# Side-Chain Requirements of a Minibinder Against the CG12206 Glutaredoxin Domain

The surface that the binder covers is a patch of largely hydrophobic loops, bordered by polar and charged side chains. It belongs to the glutaredoxin domain of glutaredoxin domain-containing cysteine-rich protein CG12206 from *Drosophila melanogaster*. The binder, an 82-residue helical protein, meets it mainly through its second and third helices and the loop between them. No experimental measurements are involved: all structures and binding effects are computational predictions.

Target sequence: NVKNYMEKDVGKVVLYTTSMGIIRDTYAKCANVKKILRTLLIKFEERDIFMSVEYQQEMRERMQDETIRVPQLFVEGQLIGDANIVERLNESGELRQLLRPYKSIA

Starting binder sequence: MTKEERKRLLLEIIEREFGEVARRAPGGLSPEEKRMLRNIAVIAAGAVGEKPLSAAEIRRKVRQVARDAIALIEDYRRRKAQ

Predicted structure:
């Protein structure tokens, strides 16, 4: 149910990703987005679709698309985008501004 | 080729290539291994579908991913057997 995702993701940065390395370019894109977020010191939740049919189904619902594409970054339940979009926002400095509230200061 | 024709072609190729490796697997695949193969096929469909590839390139890429998937499943079997 799509409406439950907004409530479940309050205060969260969520990255749908894969740990499966067979598809090299997809794995590399996922790794690069993780590296960007870690370099910015962002606290984020990884949802690995290789290990979870449930995460696959929630992606289909949230993206309104039967095709699963990773990585996908969500902030506060809102879709930010795929690797290309995240990389562009990072290069422009906009990603740092967008994600500032979610820094891991601990 | 339209986006819909391309998607249809990709799904047909996925079904054929992943079906072939599943049928040829020595001793067949367990239910868990079939689920792993299906999950790999799901990821492959997304990854290959994002690229402006020719039909021949799609076939080649999907075939290679399917072969790599079987190798991964065989490695998983070895780790469980230890």

Each mutant is made from the best design so far and compared with it.

## 1. Tyrosine in place of Leu72

The mutant with tyrosine in place of Leu72 is predicted to bind far better, and the mutation is carried forward. Both side chains reach from helix 3 to target Ile22, while binder Asp68 loses its contact with that residue. The ring may cover the hydrophobic surface more fully, although the contacts alone do not explain so large a gain.

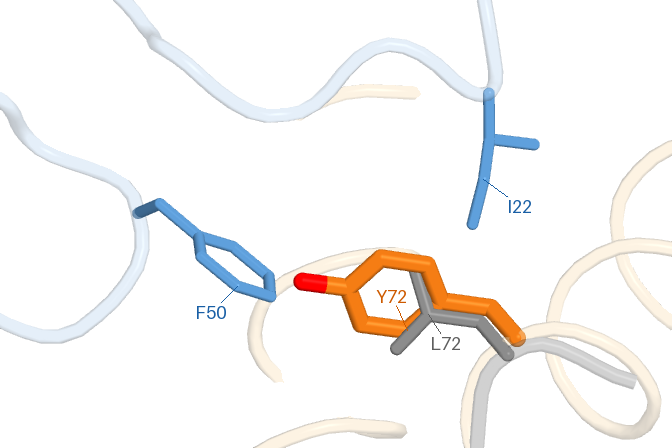
Tyrosine (orange) in place of Leu72 (gray), with target Ile22 and Phe50 (blue). These views use one predicted model apiece and draw its polar contacts as dashes; only those that persist from model to model count as bonds in the text.

## 2. Aspartate in place of Lys51

Carrying aspartate in place of Lys51, the binder forms a modelled interaction about as strong as that of the best design so far. This loop position gives up its salt bridge to target Asp25 and finds no lasting partner, which suggests that the bridge contributes little. Lysine stays.

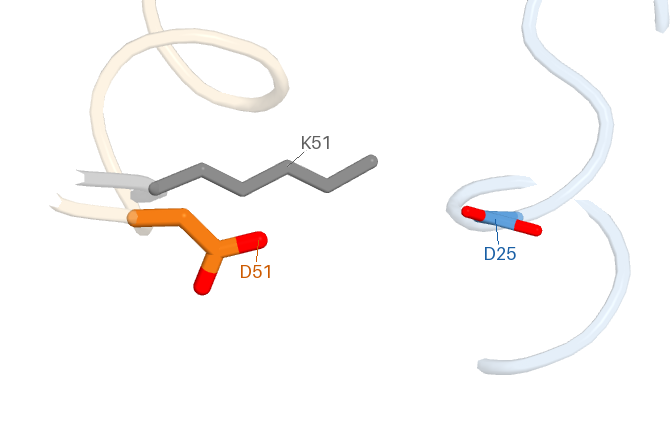
Aspartate in place of Lys51, with target Asp25.

## 3. Serine in place of Tyr72

With serine in place of Tyr72, the binder is expected to bind far less tightly. Tyrosine rests against target Ile22, whereas the mutant cannot be placed reliably on the target. Serine is probably too small and polar to cover this surface, and tyrosine is retained.

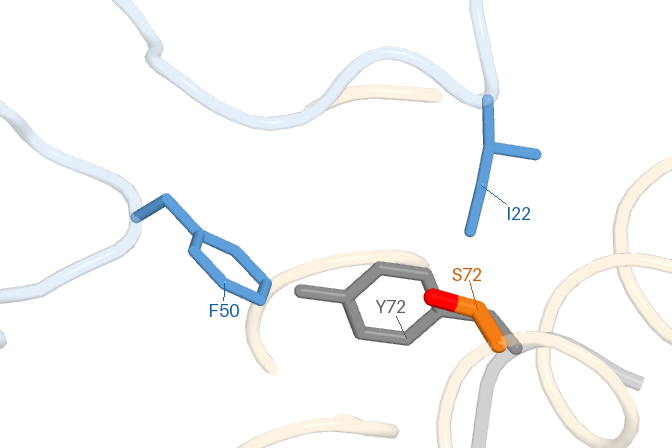
Serine in place of Tyr72, with target Ile22 and Phe50.

## 4. Tyrosine in place of Ile40

Applied to this binder, tyrosine in place of Ile40 is predicted to be highly detrimental, and it is discarded. The isoleucine, on helix 2, nestles among target Met20, Ile22 and Phe50. No convincing bound arrangement emerges with tyrosine, perhaps because its rigid ring cannot fit that space.

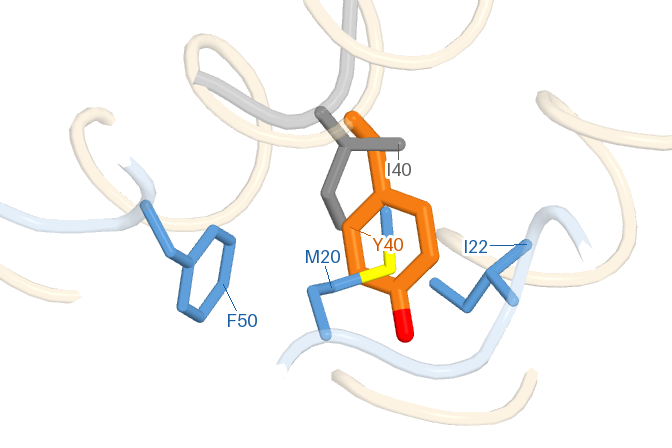
Tyrosine in place of Ile40, superimposed on the earlier design's pose, with target Met20, Ile22 and Phe50.

## 5. Alanine in place of Ile40

Alanine in place of Ile40 is computed to be very unfavorable for binding. It reaches target Met20 but no longer Ile22 or Phe50, and new contacts from binder Met36, Val42 and Asp68 do not compensate. Since larger and smaller replacements both fare badly, the site appears to need something near the size of isoleucine, which stays.

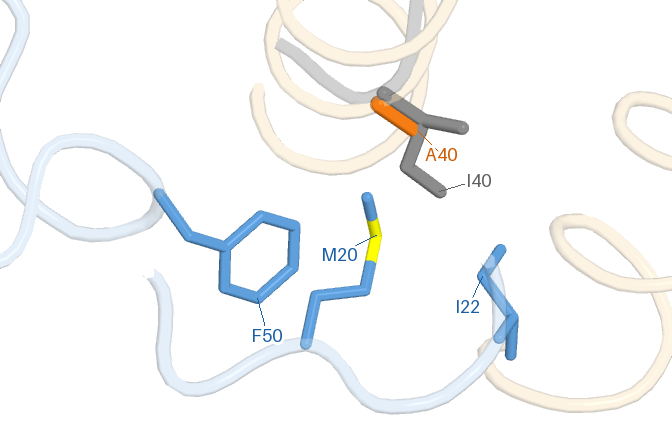
Alanine in place of Ile40, with target Met20, Ile22 and Phe50.

## 6. Glutamine in place of Ala44

If glutamine is put in place of Ala44, the binder is expected to bind much worse. On helix 2, alanine only grazes target Ile23. Glutamine presses against it, but binder Val65 shifts from target Ile23 to Ile22, and binder Ile43 loses target Met20. The longer polar side chain seems to disturb its neighbors' packing, so alanine remains.

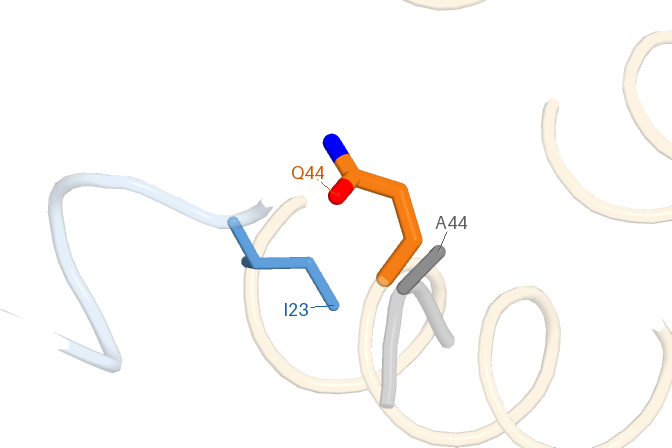
Glutamine in place of Ala44, with target Ile23.

## 7. Phenylalanine in place of Val42

For phenylalanine in place of Val42, the computed verdict is strongly detrimental, and the mutation is dropped. Valine lies against target Ile68 from helix 2, but the mutant yields no trustworthy complex. The aromatic ring may be too bulky to let the helix settle.

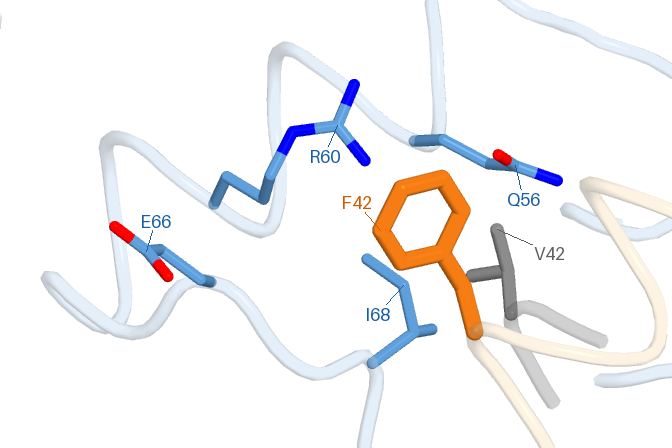
Phenylalanine in place of Val42, with target Gln56, Arg60, Glu66 and Ile68.

## 8. Tryptophan in place of Asn39

Carrying tryptophan in place of Asn39, the binder forms a far weaker predicted interaction. The asparagine, on helix 2, lies against target Phe50 and hydrogen-bonds to its backbone and to target Gln56. Tryptophan contacts target Phe50 and Met51 but makes neither bond, and binder Ile40 loses target Ile22. Added surface apparently cannot replace these directional bonds, and asparagine is kept.

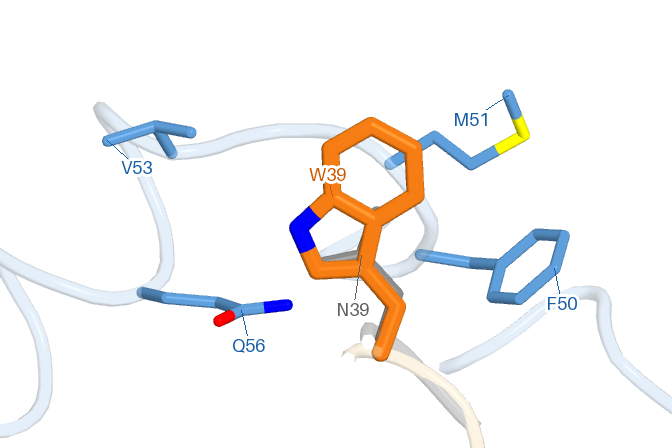
Tryptophan in place of Asn39, with target Phe50, Met51, Val53 and Gln56.

## 9. Histidine in place of Ala47

With histidine in place of Ala47, the modelled binder holds the target about as tightly. This helix 2 position keeps target Ile23 and adds Asp25, while binder Val42 and Ile43 gain target Gln56 and Thr18, respectively. However, binder Glu50 comes close to target Asp25, and their like charges may offset the gains. Alanine stays.

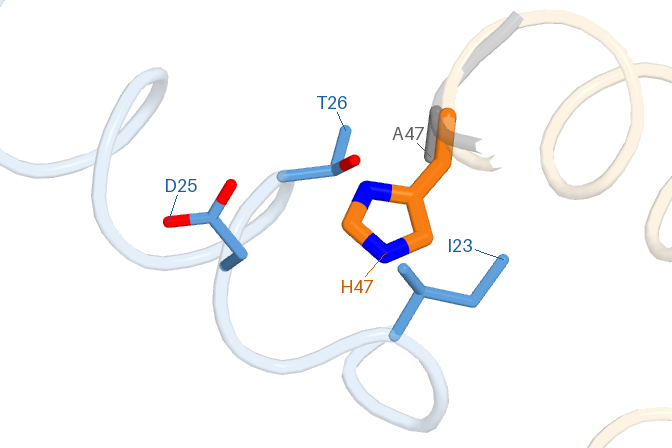
Histidine in place of Ala47, with target Ile23, Asp25 and Thr26.

## 10. Valine in place of Asn39

In this binder, valine in place of Asn39 is predicted to be severely detrimental, and it is set aside. Valine still touches target Phe50 but makes neither hydrogen bond, and binder Ile40 and Ile43 both lose that phenylalanine. Together with the tryptophan mutant, this suggests that the amide positions helix 2 for packing.

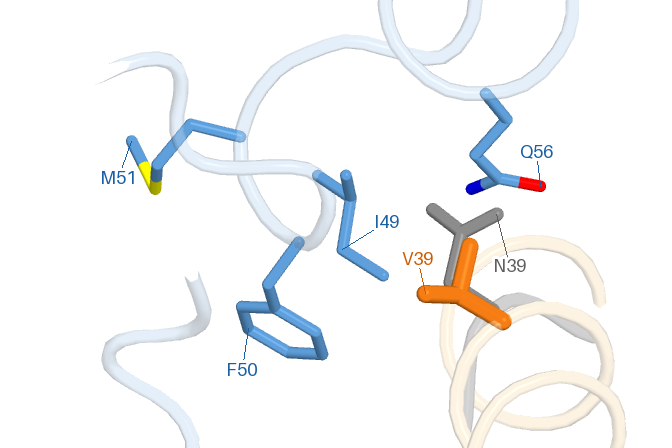
Valine in place of Asn39, with target Ile49, Phe50, Met51 and Gln56.

## 11. Glutamine in place of Arg35

Glutamine in place of Arg35 is favorable for predicted binding and joins Tyr72 in the best design so far. Arginine has no stable target partner, whereas glutamine brushes target Val53. Binder Met36, Val42 and Ile43 gain target Phe50, Gln56 and Thr18, respectively, so the shorter, neutral side chain may help helix 2 sit more closely.

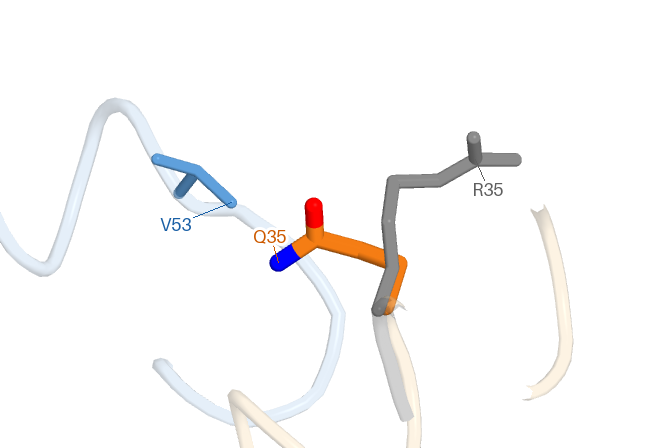
Glutamine in place of Arg35, with target Val53.

## 12. Arginine in place of Ala47

If arginine is put in place of Ala47, the binder is predicted to bind far worse, so alanine remains. Alanine lightly touches target Ile23 and Thr26, while arginine lies against Ile23 and forms a salt bridge with target Asp25. Yet binder Met36 and Ile40 lose target Phe50, and binder Ile43 loses target Thr18. That lost packing, not seen with histidine, probably outweighs the charge pair.

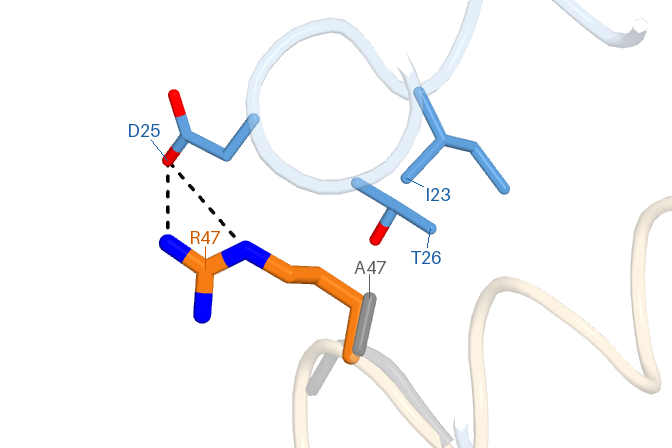
Arginine in place of Ala47, with target Ile23, Asp25 and Thr26.

## 13. Leucine in place of Tyr72

For leucine in place of Tyr72, the computed verdict is detrimental, and tyrosine is kept. In this background the ring spans target Met20, Ile22 and Phe50, whereas leucine reaches only Ile22. Binder Met36 and Ile43 also lose target Phe50 and Thr18, respectively. Breadth thus seems to matter here as well as hydrophobicity.

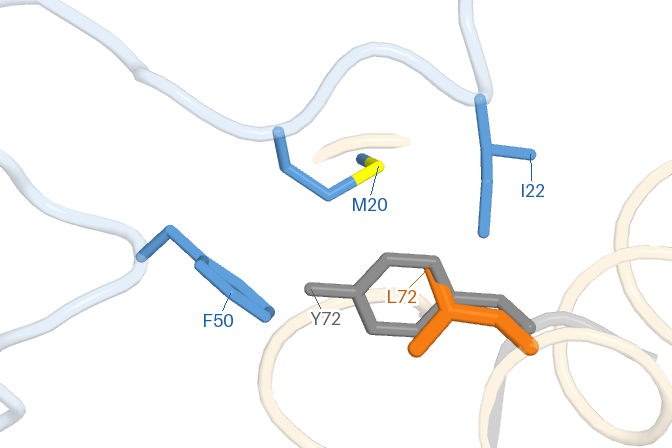
Leucine in place of Tyr72, with target Met20, Ile22 and Phe50.

## 14. Tyrosine in place of Val48

Carrying tyrosine in place of Val48, the binder forms a stronger predicted interaction, and the mutation is adopted. Valine, late in helix 2, makes no persistent target contact, and tyrosine only skims target Ile23. Binder Gln35 and Ile43 gain packing against target Val53 and Thr26, respectively. Meanwhile, binder Tyr72 loses target Met20, and the salt bridges from binder Lys7 and Glu50 to target Asp65 and Lys29 disappear. These mixed changes do not clearly explain the gain.

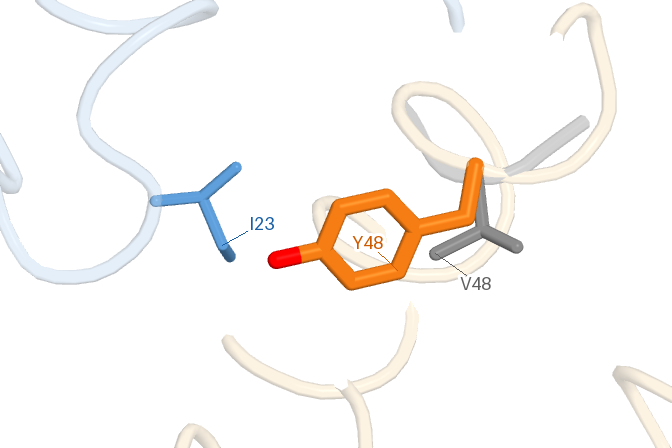
Tyrosine in place of Val48, with target Ile23.

## 15. Valine in place of Gly46

With valine in place of Gly46, the binder is expected to bind much less tightly, so glycine stays. Glycine just reaches target Thr67, Ile68 and Arg69. Valine leans on Arg69, but target Gln56 loses its hydrogen bond to binder Asn39 and its contact with binder Val42, and binder Gln35 leaves target Val53. The branched side chain may wedge helix 2 away.

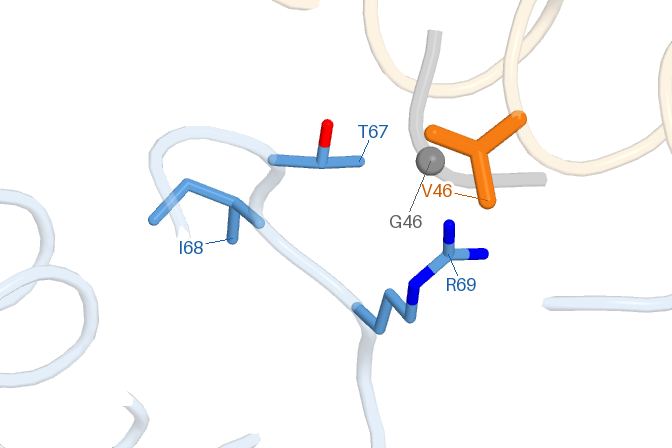
Valine in place of Gly46, with target Thr67, Ile68 and Arg69.

## 16. Glutamate in place of Val42

Applied to this binder, glutamate in place of Val42 is predicted to be detrimental, and valine is retained. Glutamate keeps target Ile68 and trades contact with target Gln56 for a salt bridge to target Arg60. Binder Gln35, Met36 and Ile43 lose target Val53, Phe50 and Thr18, respectively. As with phenylalanine, a larger side chain seems to unsettle the helix.

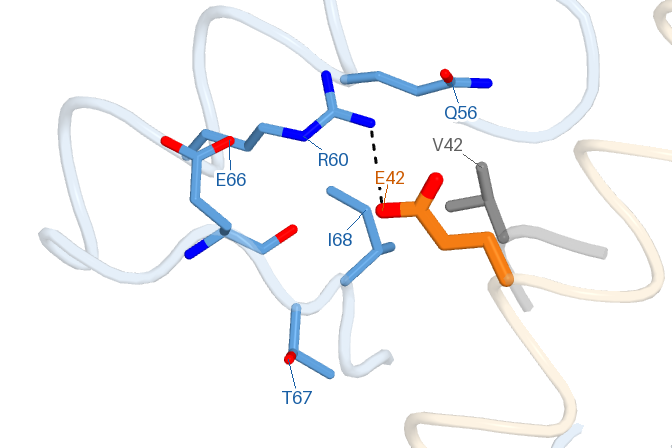
Glutamate in place of Val42, with target Gln56, Arg60, Glu66, Thr67 and Ile68.

## What the target favors

The best design overall carries Gln35, Tyr48 and Tyr72. It is predicted to bind far better than the starting design, through a confidently modelled interface.

Final binder sequence: MTKEERKRLLLEIIEREFGEVARRAPGGLSPEEKQMLRNIAVIAAGAYGEKPLSAAEIRRKVRQVARDAIAYIEDYRRRKAQ

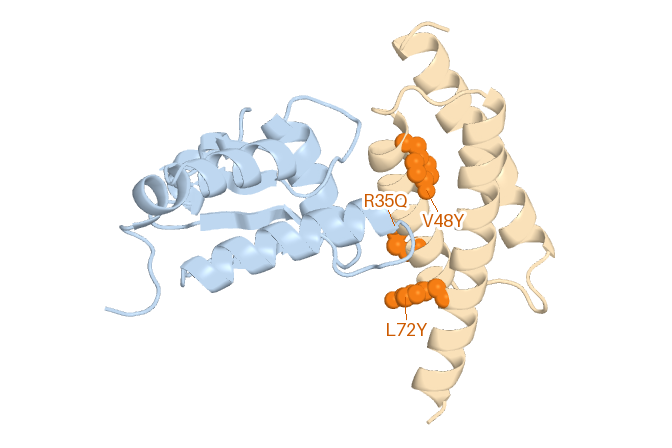
The final complex, with the target in pale blue, the binder in pale orange and the side chains that differ from the start as orange spheres.

The predictions favor a closely seated helix 2. Binder Asn39 supplies a small amide that hydrogen-bonds to target Gln56 and the Phe50 backbone, while binder Ile40 fits among target Met20, Ile22 and Phe50. Binder Ile43, although never varied, spans much of the hydrophobic patch. Compact side chains are preferred alongside them: valine at 42, alanine at 44 and glycine at 46. On helix 3, position 72 does best with a broad aromatic ring over target Ile22 and Phe50. At the margins, glutamine is preferred to arginine at 35 and tyrosine to valine at 48, while histidine at 47 and aspartate at 51 are tolerated.

The predictions argue against removing the hydrogen bonds at binder position 39, shrinking 40 or 72, and adding bulk at 40, 42, 44 or 46. They also disfavor salt bridges from 42 or 47 that come at the expense of packing around target Phe50.